Designing a minibinder against a DUF2769 domain-containing protein

This site poses a mixed chemical problem. Its short helices and loops present nonpolar side chains beside exposed backbone and polar groups, so a binder has to cover greasy surface without stranding hydrogen-bonding partners.

The target is a DUF2769 domain-containing protein, with this sequence: MSKVPDTKEYLQQCICGGCPSYNQCMKDKSEGLYCAKAKSACEFEKNGCMCLACPLTSEFNLEKLYYCEIGASE

The starting binder has 88 residues: NPPRPLSARQQIILFEQMIILVRYRGLSSELARFFEELIRMVRAGAPRSAEREVWRRFDRLRSLIPDSMDAYIMRNAVEYFARYLRSQ

The predicted pose of the binder on its target:
């Protein structure tokens, strides 16, 4: 179980869709909120990670980058 | 519990990611230099009083960020730094 609840409200707060590493495959699959969900189903390049700038990082004490690569932890 | 500040290491990583974002979006190098200066401030142990000037500098640069999501992300990075400075 992740620290971040998998809710529509937190998906709306998620900034992953604005991240340089977020690609068309991820957009087509409506992916986001990786810190609450499984890792991306898409291949992607690491072009930078905006997770430390996300408001959820402070709220849930998230410590990692590239949740899109590793998925939620718990 | 109230939001916790990032560690010094995390703060530096955050600003490194902001510089990557600036380059990826093709934005003014003034923005990259701003975040480079913030990294130097973390390493030098900048005092809490530095926060006011940091916000003034960011506010002057905000017009160089045309996309609202990019501006939001970069402002969040500065807010994390403000929290970091207050925790010193």

The binder faces the target with helices 1 and 4 and an N-terminal loop. All structures and binding effects here come from computation, not from laboratory tests. Each round mutates the reference, meaning the best binder so far, which is initially the starting design.

Round 1 tests Q10N/Y80R. Binder Gln10 grazes target Leu52, Leu62 and Glu63, while Tyr80 lies against Leu52, Ala53 and Ser58 and hydrogen-bonds to the backbone of Cys54 and Ser58. In summary, the predicted change is neutral, and the reference stays. Asn10 hydrogen-bonds to target Glu63 and Arg80 to the Leu52 backbone, perhaps offsetting lost packing, including some on Met50.

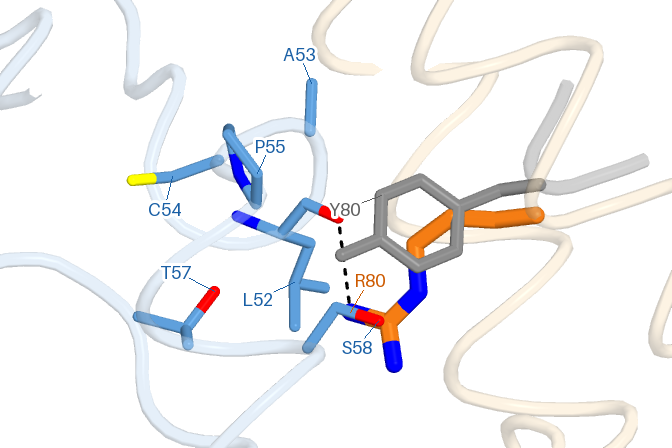
Y80R near target Leu52, Ala53, Cys54 and Ser58, with the old side chain gray, the new one orange and target residues blue. Dashes in these pictures mark polar contacts in a single prediction; the text goes by what most predictions agree on, which may be fewer bonds.

Round 2 tests N76T/R83M, both in helix 4. Binder Asn76 touches target Ala53 and hydrogen-bonds to its backbone, and Arg83 hydrogen-bonds to Ser58. According to the prediction, the variant binds far worse than the reference. It has no reliable placement, so lost hydrogen bonding is only a possible cause.

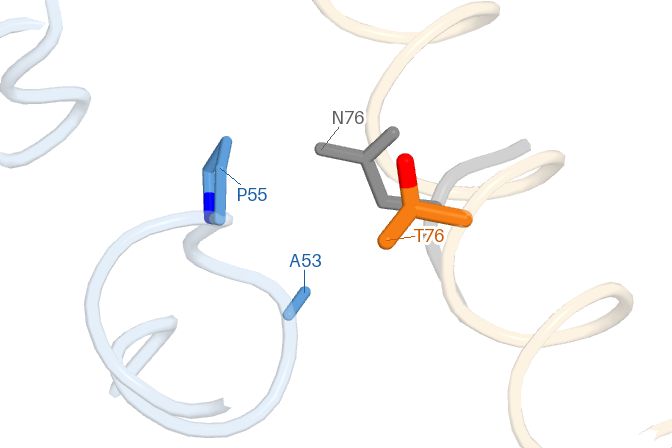
N76T beside target Ala53 and Pro55.

Round 3 tests Y72R/I73E. Binder Tyr72 rests on target Ile15, and Ile73 on Met50. Introducing these mutations sharply decreases predicted affinity. No dependable pose emerges, plausibly because charges suit this nonpolar patch poorly.

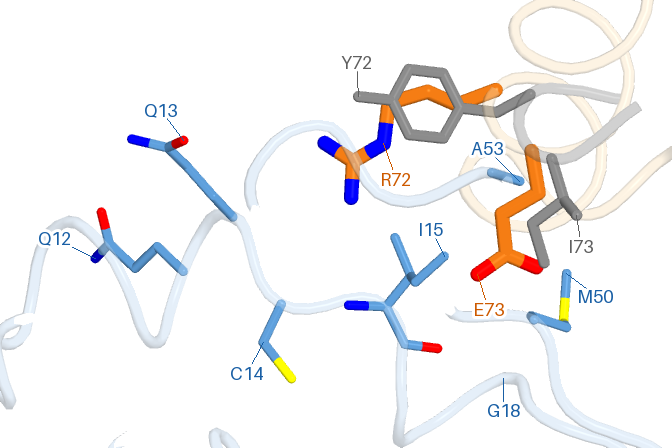
Y72R/I73E near target Ile15, Gly18 and Met50.

Round 4 tests R4M/L14F. Binder Arg4, in the loop, brushes target Ser58 and Asn61, while Leu14 sits against Leu52 and Ala53. The expected effect on binding is a large reduction. The binding mode is uncertain, though the phenylalanine ring may fit the leucine's space badly.

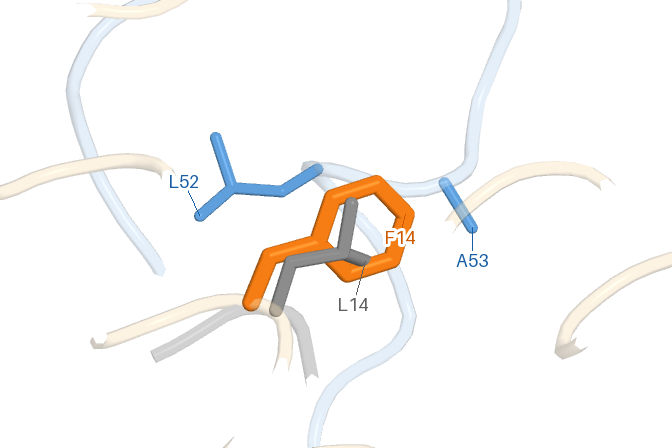
L14F beside target Leu52 and Ala53.

Round 5 changes the same binder residues, Arg4 and Leu14, with R4L/L14E. The predicted result is a large setback. The Leu4 backbone hydrogen-bonds to target Ser58, while Glu14 keeps Leu52 but loses Ala53. Placing a carboxylate against nonpolar surface is probably costly.

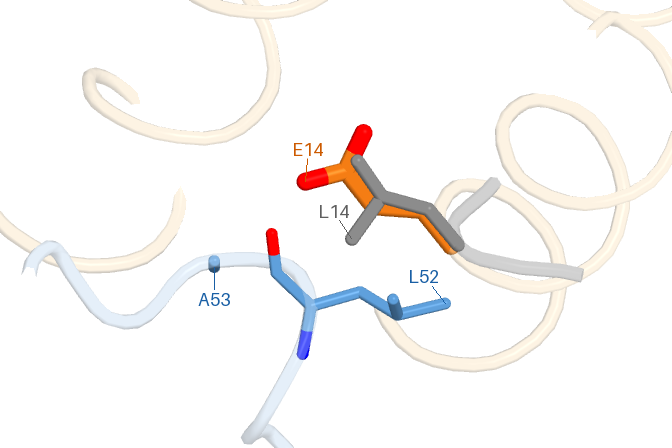
L14E beside target Leu52 and Ala53.

Round 6 tests L21K/Y80M. Binder Leu21 covers target Pro20 and Met50, and Tyr80 spans Leu52 to Ser58. The variant is predicted to bind far worse than the reference. Lys21 gives up Pro20 and hydrogen-bonds to the target's Gly18 backbone, which binder Arg25 releases. Met80 retains only packing on Ser58. Lost nonpolar cover and lost hydrogen bonds could both contribute.

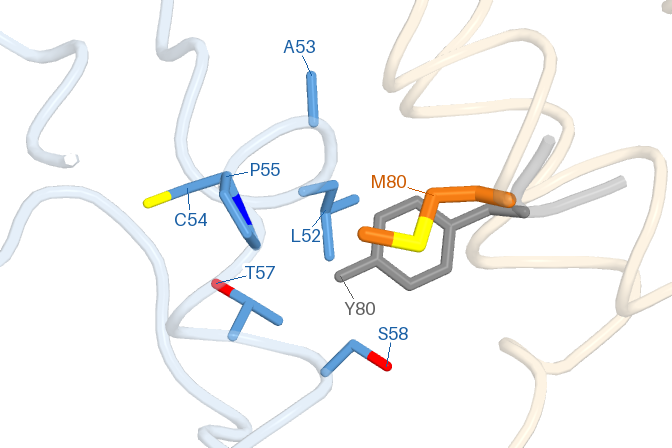
Y80M near target Leu52, Ala53, Cys54 and Ser58.

Round 7 tests I20T/R83D. Binder Ile20 skims target Asn47 and Gly48, and Arg83 hydrogen-bonds to Ser58. These mutations decrease computed affinity. Thr20 remains peripheral, while Asp83 has no lasting target contact, which suggests that it is too short to replace arginine.

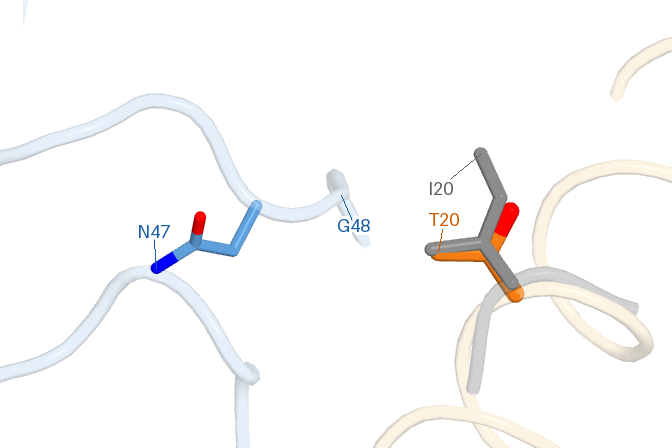
I20T beside target Asn47 and Gly48.

Round 8 tests L6H/L21F. Binder Leu6 lightly touches target Leu52 and Thr57, and Leu21 covers Pro20 and Met50. The modelled effect is to reduce binding. His6 gains a hydrogen bond to the target's Leu52 backbone and Phe21 keeps leucine's partners, so the contacts do not explain the decline.

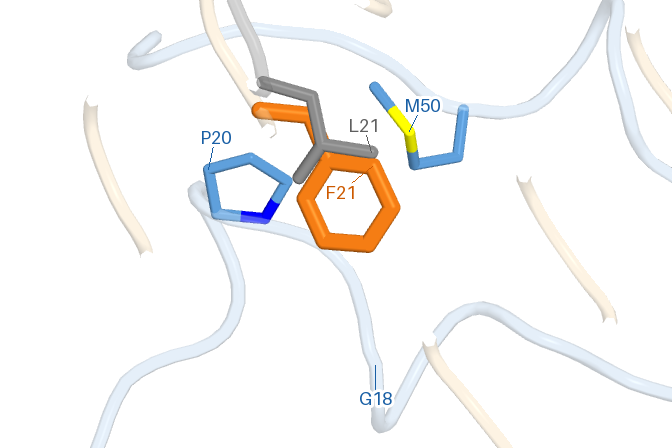
L21F near target Gly18, Pro20 and Met50.

Round 9 tests I13F/Q17Y. Binder Ile13 leans on target Leu52, and Gln17 hydrogen-bonds to the Cys49 backbone. The prediction amounts to a large setback. No trustworthy pose is found; the rings may crowd helix 1 against the target or disrupt that hydrogen bond.

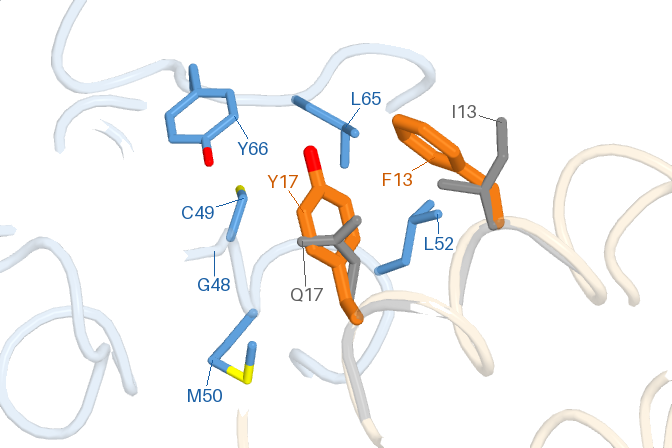
I13F/Q17Y, laid onto the earlier design's pose, near target Cys49, Met50 and Leu52.

Round 10 tests Q10E/Y24V. Binder Gln10 grazes target Leu52, Leu62 and Glu63, while Tyr24 lies on Pro20 and Asn47. According to the prediction, the variant binds worse than the reference. Val24 scarcely reaches tyrosine's partners, and Glu10 brushes only Leu52. Reduced packing and repulsion from target Glu63 are both plausible.

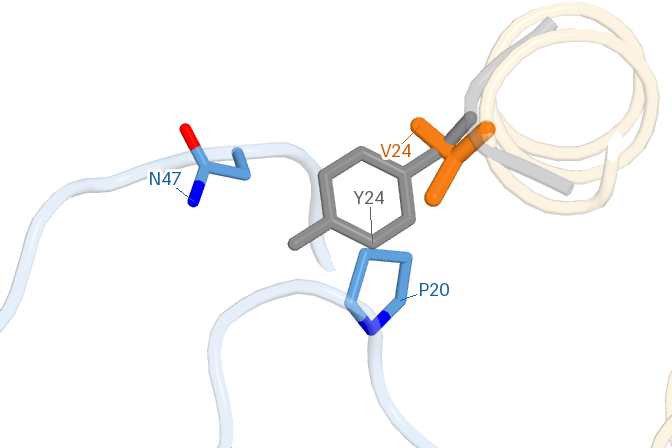
Y24V beside target Pro20 and Asn47.

Round 11 tests L14V/R25L. Binder Leu14 contacts target Leu52 and Ala53, and Arg25 hydrogen-bonds to the Gly18 backbone. Introducing this pair greatly lowers expected affinity. The pose is unresolved, but valine has less reach than leucine, and the Leu25 side chain cannot donate a hydrogen bond.

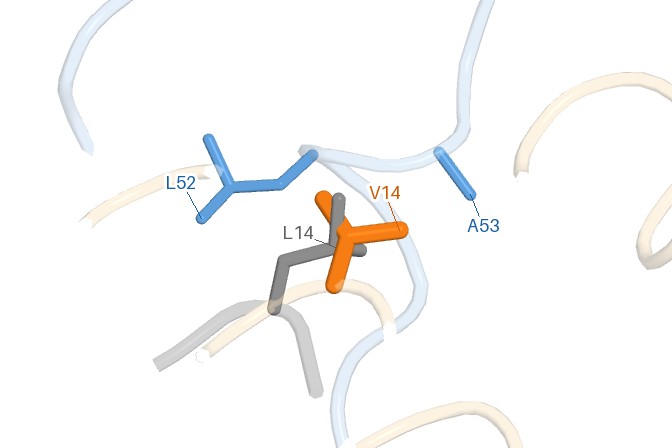
L14V beside target Leu52 and Ala53.

Round 12 tests Y24H/N76L. Binder Tyr24 lies on target Pro20 and Asn47, and Asn76 hydrogen-bonds to the Ala53 backbone. The predicted effect on binding is a large reduction. His24 keeps tyrosine's partners, Leu76 trades the hydrogen bond for packing on target Ala53 and Pro55, and binder Arg83 lets go of Ser58. These changes do not single out either mutation.

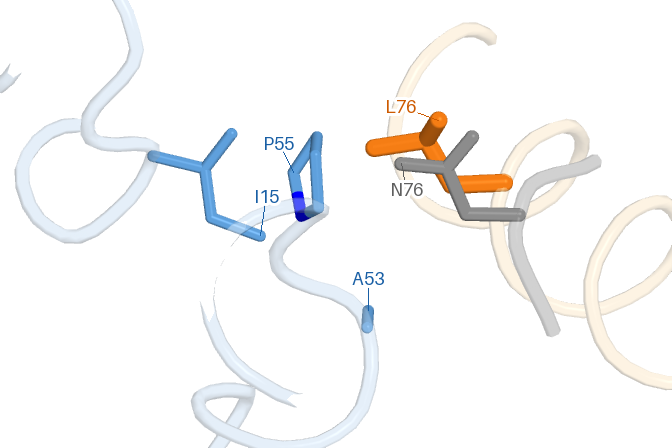
N76L near target Ile15, Ala53 and Pro55.

Round 13 tests Q10E/I13M. Binder Gln10 sits loosely by target Leu52, Leu62 and Glu63, and Ile13 rests on Leu52. In summary, the prediction is a setback. Met13 shifts to target Leu65, and Glu10 again only brushes Leu52. Both Q10E variants decline, consistent with repulsion from Glu63, although neither isolates it.

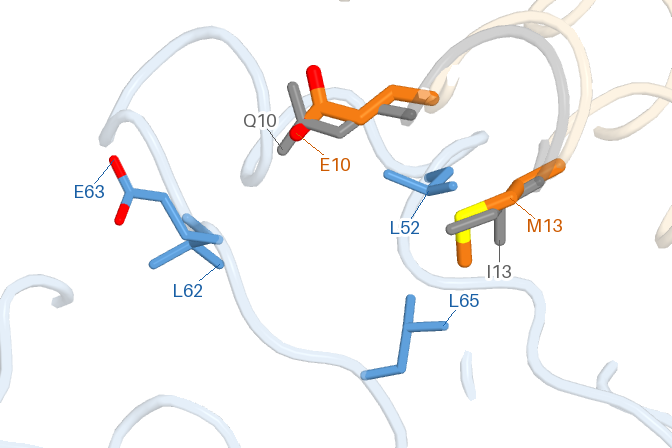
Q10E/I13M near target Leu52, Leu62, Glu63 and Leu65.

Round 14 tests Y24T/I73M. Binder Tyr24 covers target Pro20 and Asn47, and Ile73 meets Met50. The variant is modelled to bind far worse than the reference. Its placement is unclear, but like the other Tyr24 replacements, threonine offers less surface, which may matter.

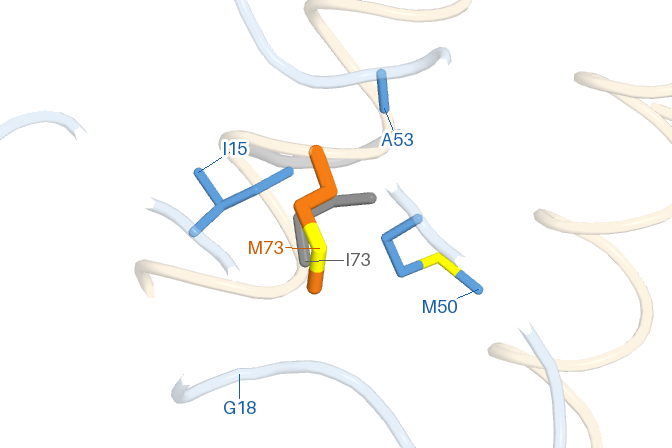
I73M near target Ile15, Gly18, Met50 and Ala53.

Round 15 tests P5A/Y80Q. Binder Pro5 has no persistent target contact, while Tyr80 packs on target Leu52, Ala53 and Ser58 and hydrogen-bonds to the Cys54 and Ser58 backbone. These mutations increase predicted affinity, and the variant becomes the reference. Gln80 hydrogen-bonds to the target's Leu52 backbone and to Ser58, which suggests that a compact amide suits this polar stretch. Ala5 stays off the target but could relax the loop, where binder Arg4 now settles on Asn61 and Leu6 on Leu52.

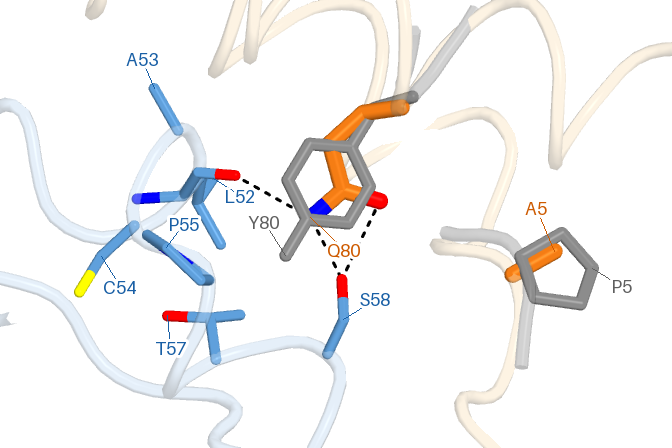
P5A/Y80Q with target Leu52, Ala53, Cys54 and Ser58.

Round 16 adds R4H/N76L to that reference. Binder Arg4 rests on target Asn61, and Asn76 touches Ala53 and hydrogen-bonds to its backbone. The predicted effect on binding is a large improvement, and both mutations are kept. His4 packs on target Ser58 and Asn61 and hydrogen-bonds to Ser58 through its own backbone, probably anchoring the loop. Leu76 reaches target Ile15, Ala53 and Pro55, and binder Arg83 keeps its bond to Ser58. N76L also appears in the much poorer round 12 variant, so its value may depend on context, or Y24H may account for that loss.

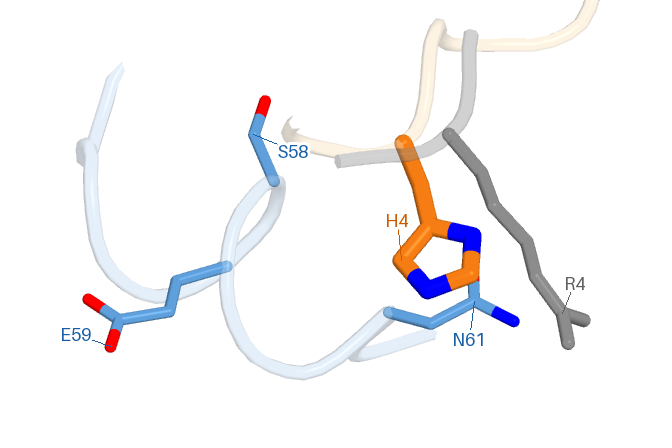
R4H near target Ser58, Glu59 and Asn61.

The best design overall is R4H/P5A/N76L/Y80Q, which has a confidently modelled interface and is predicted to bind far better than the start. Its sequence is: NPPHALSARQQIILFEQMIILVRYRGLSSELARFFEELIRMVRAGAPRSAEREVWRRFDRLRSLIPDSMDAYIMRLAVEQFARYLRSQ

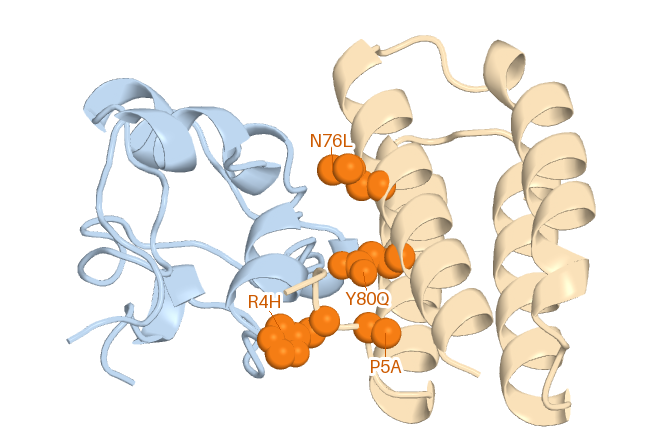
The whole final complex, with the target pale blue, the binder pale orange and side chains that differ from the start as orange spheres.

Since every mutation comes paired with another, the preferences at individual positions are inferences. The predictions favor nonpolar cover over the middle of the site. Binder Leu6, Ile13 and Leu14 gather around target Leu52, while binder Met18, Leu21 and Ile73 cover Met50. Binder Tyr72 and Leu76 meet target Ile15, with Leu76 extending to Ala53 and Pro55, and a large ring at binder position 24 lies over Pro20 and Asn47.

Around that core, the predictions favor polar groups that reach the target's backbone or Ser58. Binder Gln17 bonds to target Cys49, Arg25 to Gly18, Gln80 to Leu52 and Ser58, and both Arg83 and the His4 backbone to Ser58. They argue against charges at binder positions 14, 21, 72 and 73, acids at 10 and 83, smaller residues at 24, a change of shape at 14, and extra aromatic bulk at 13, 17 and 21.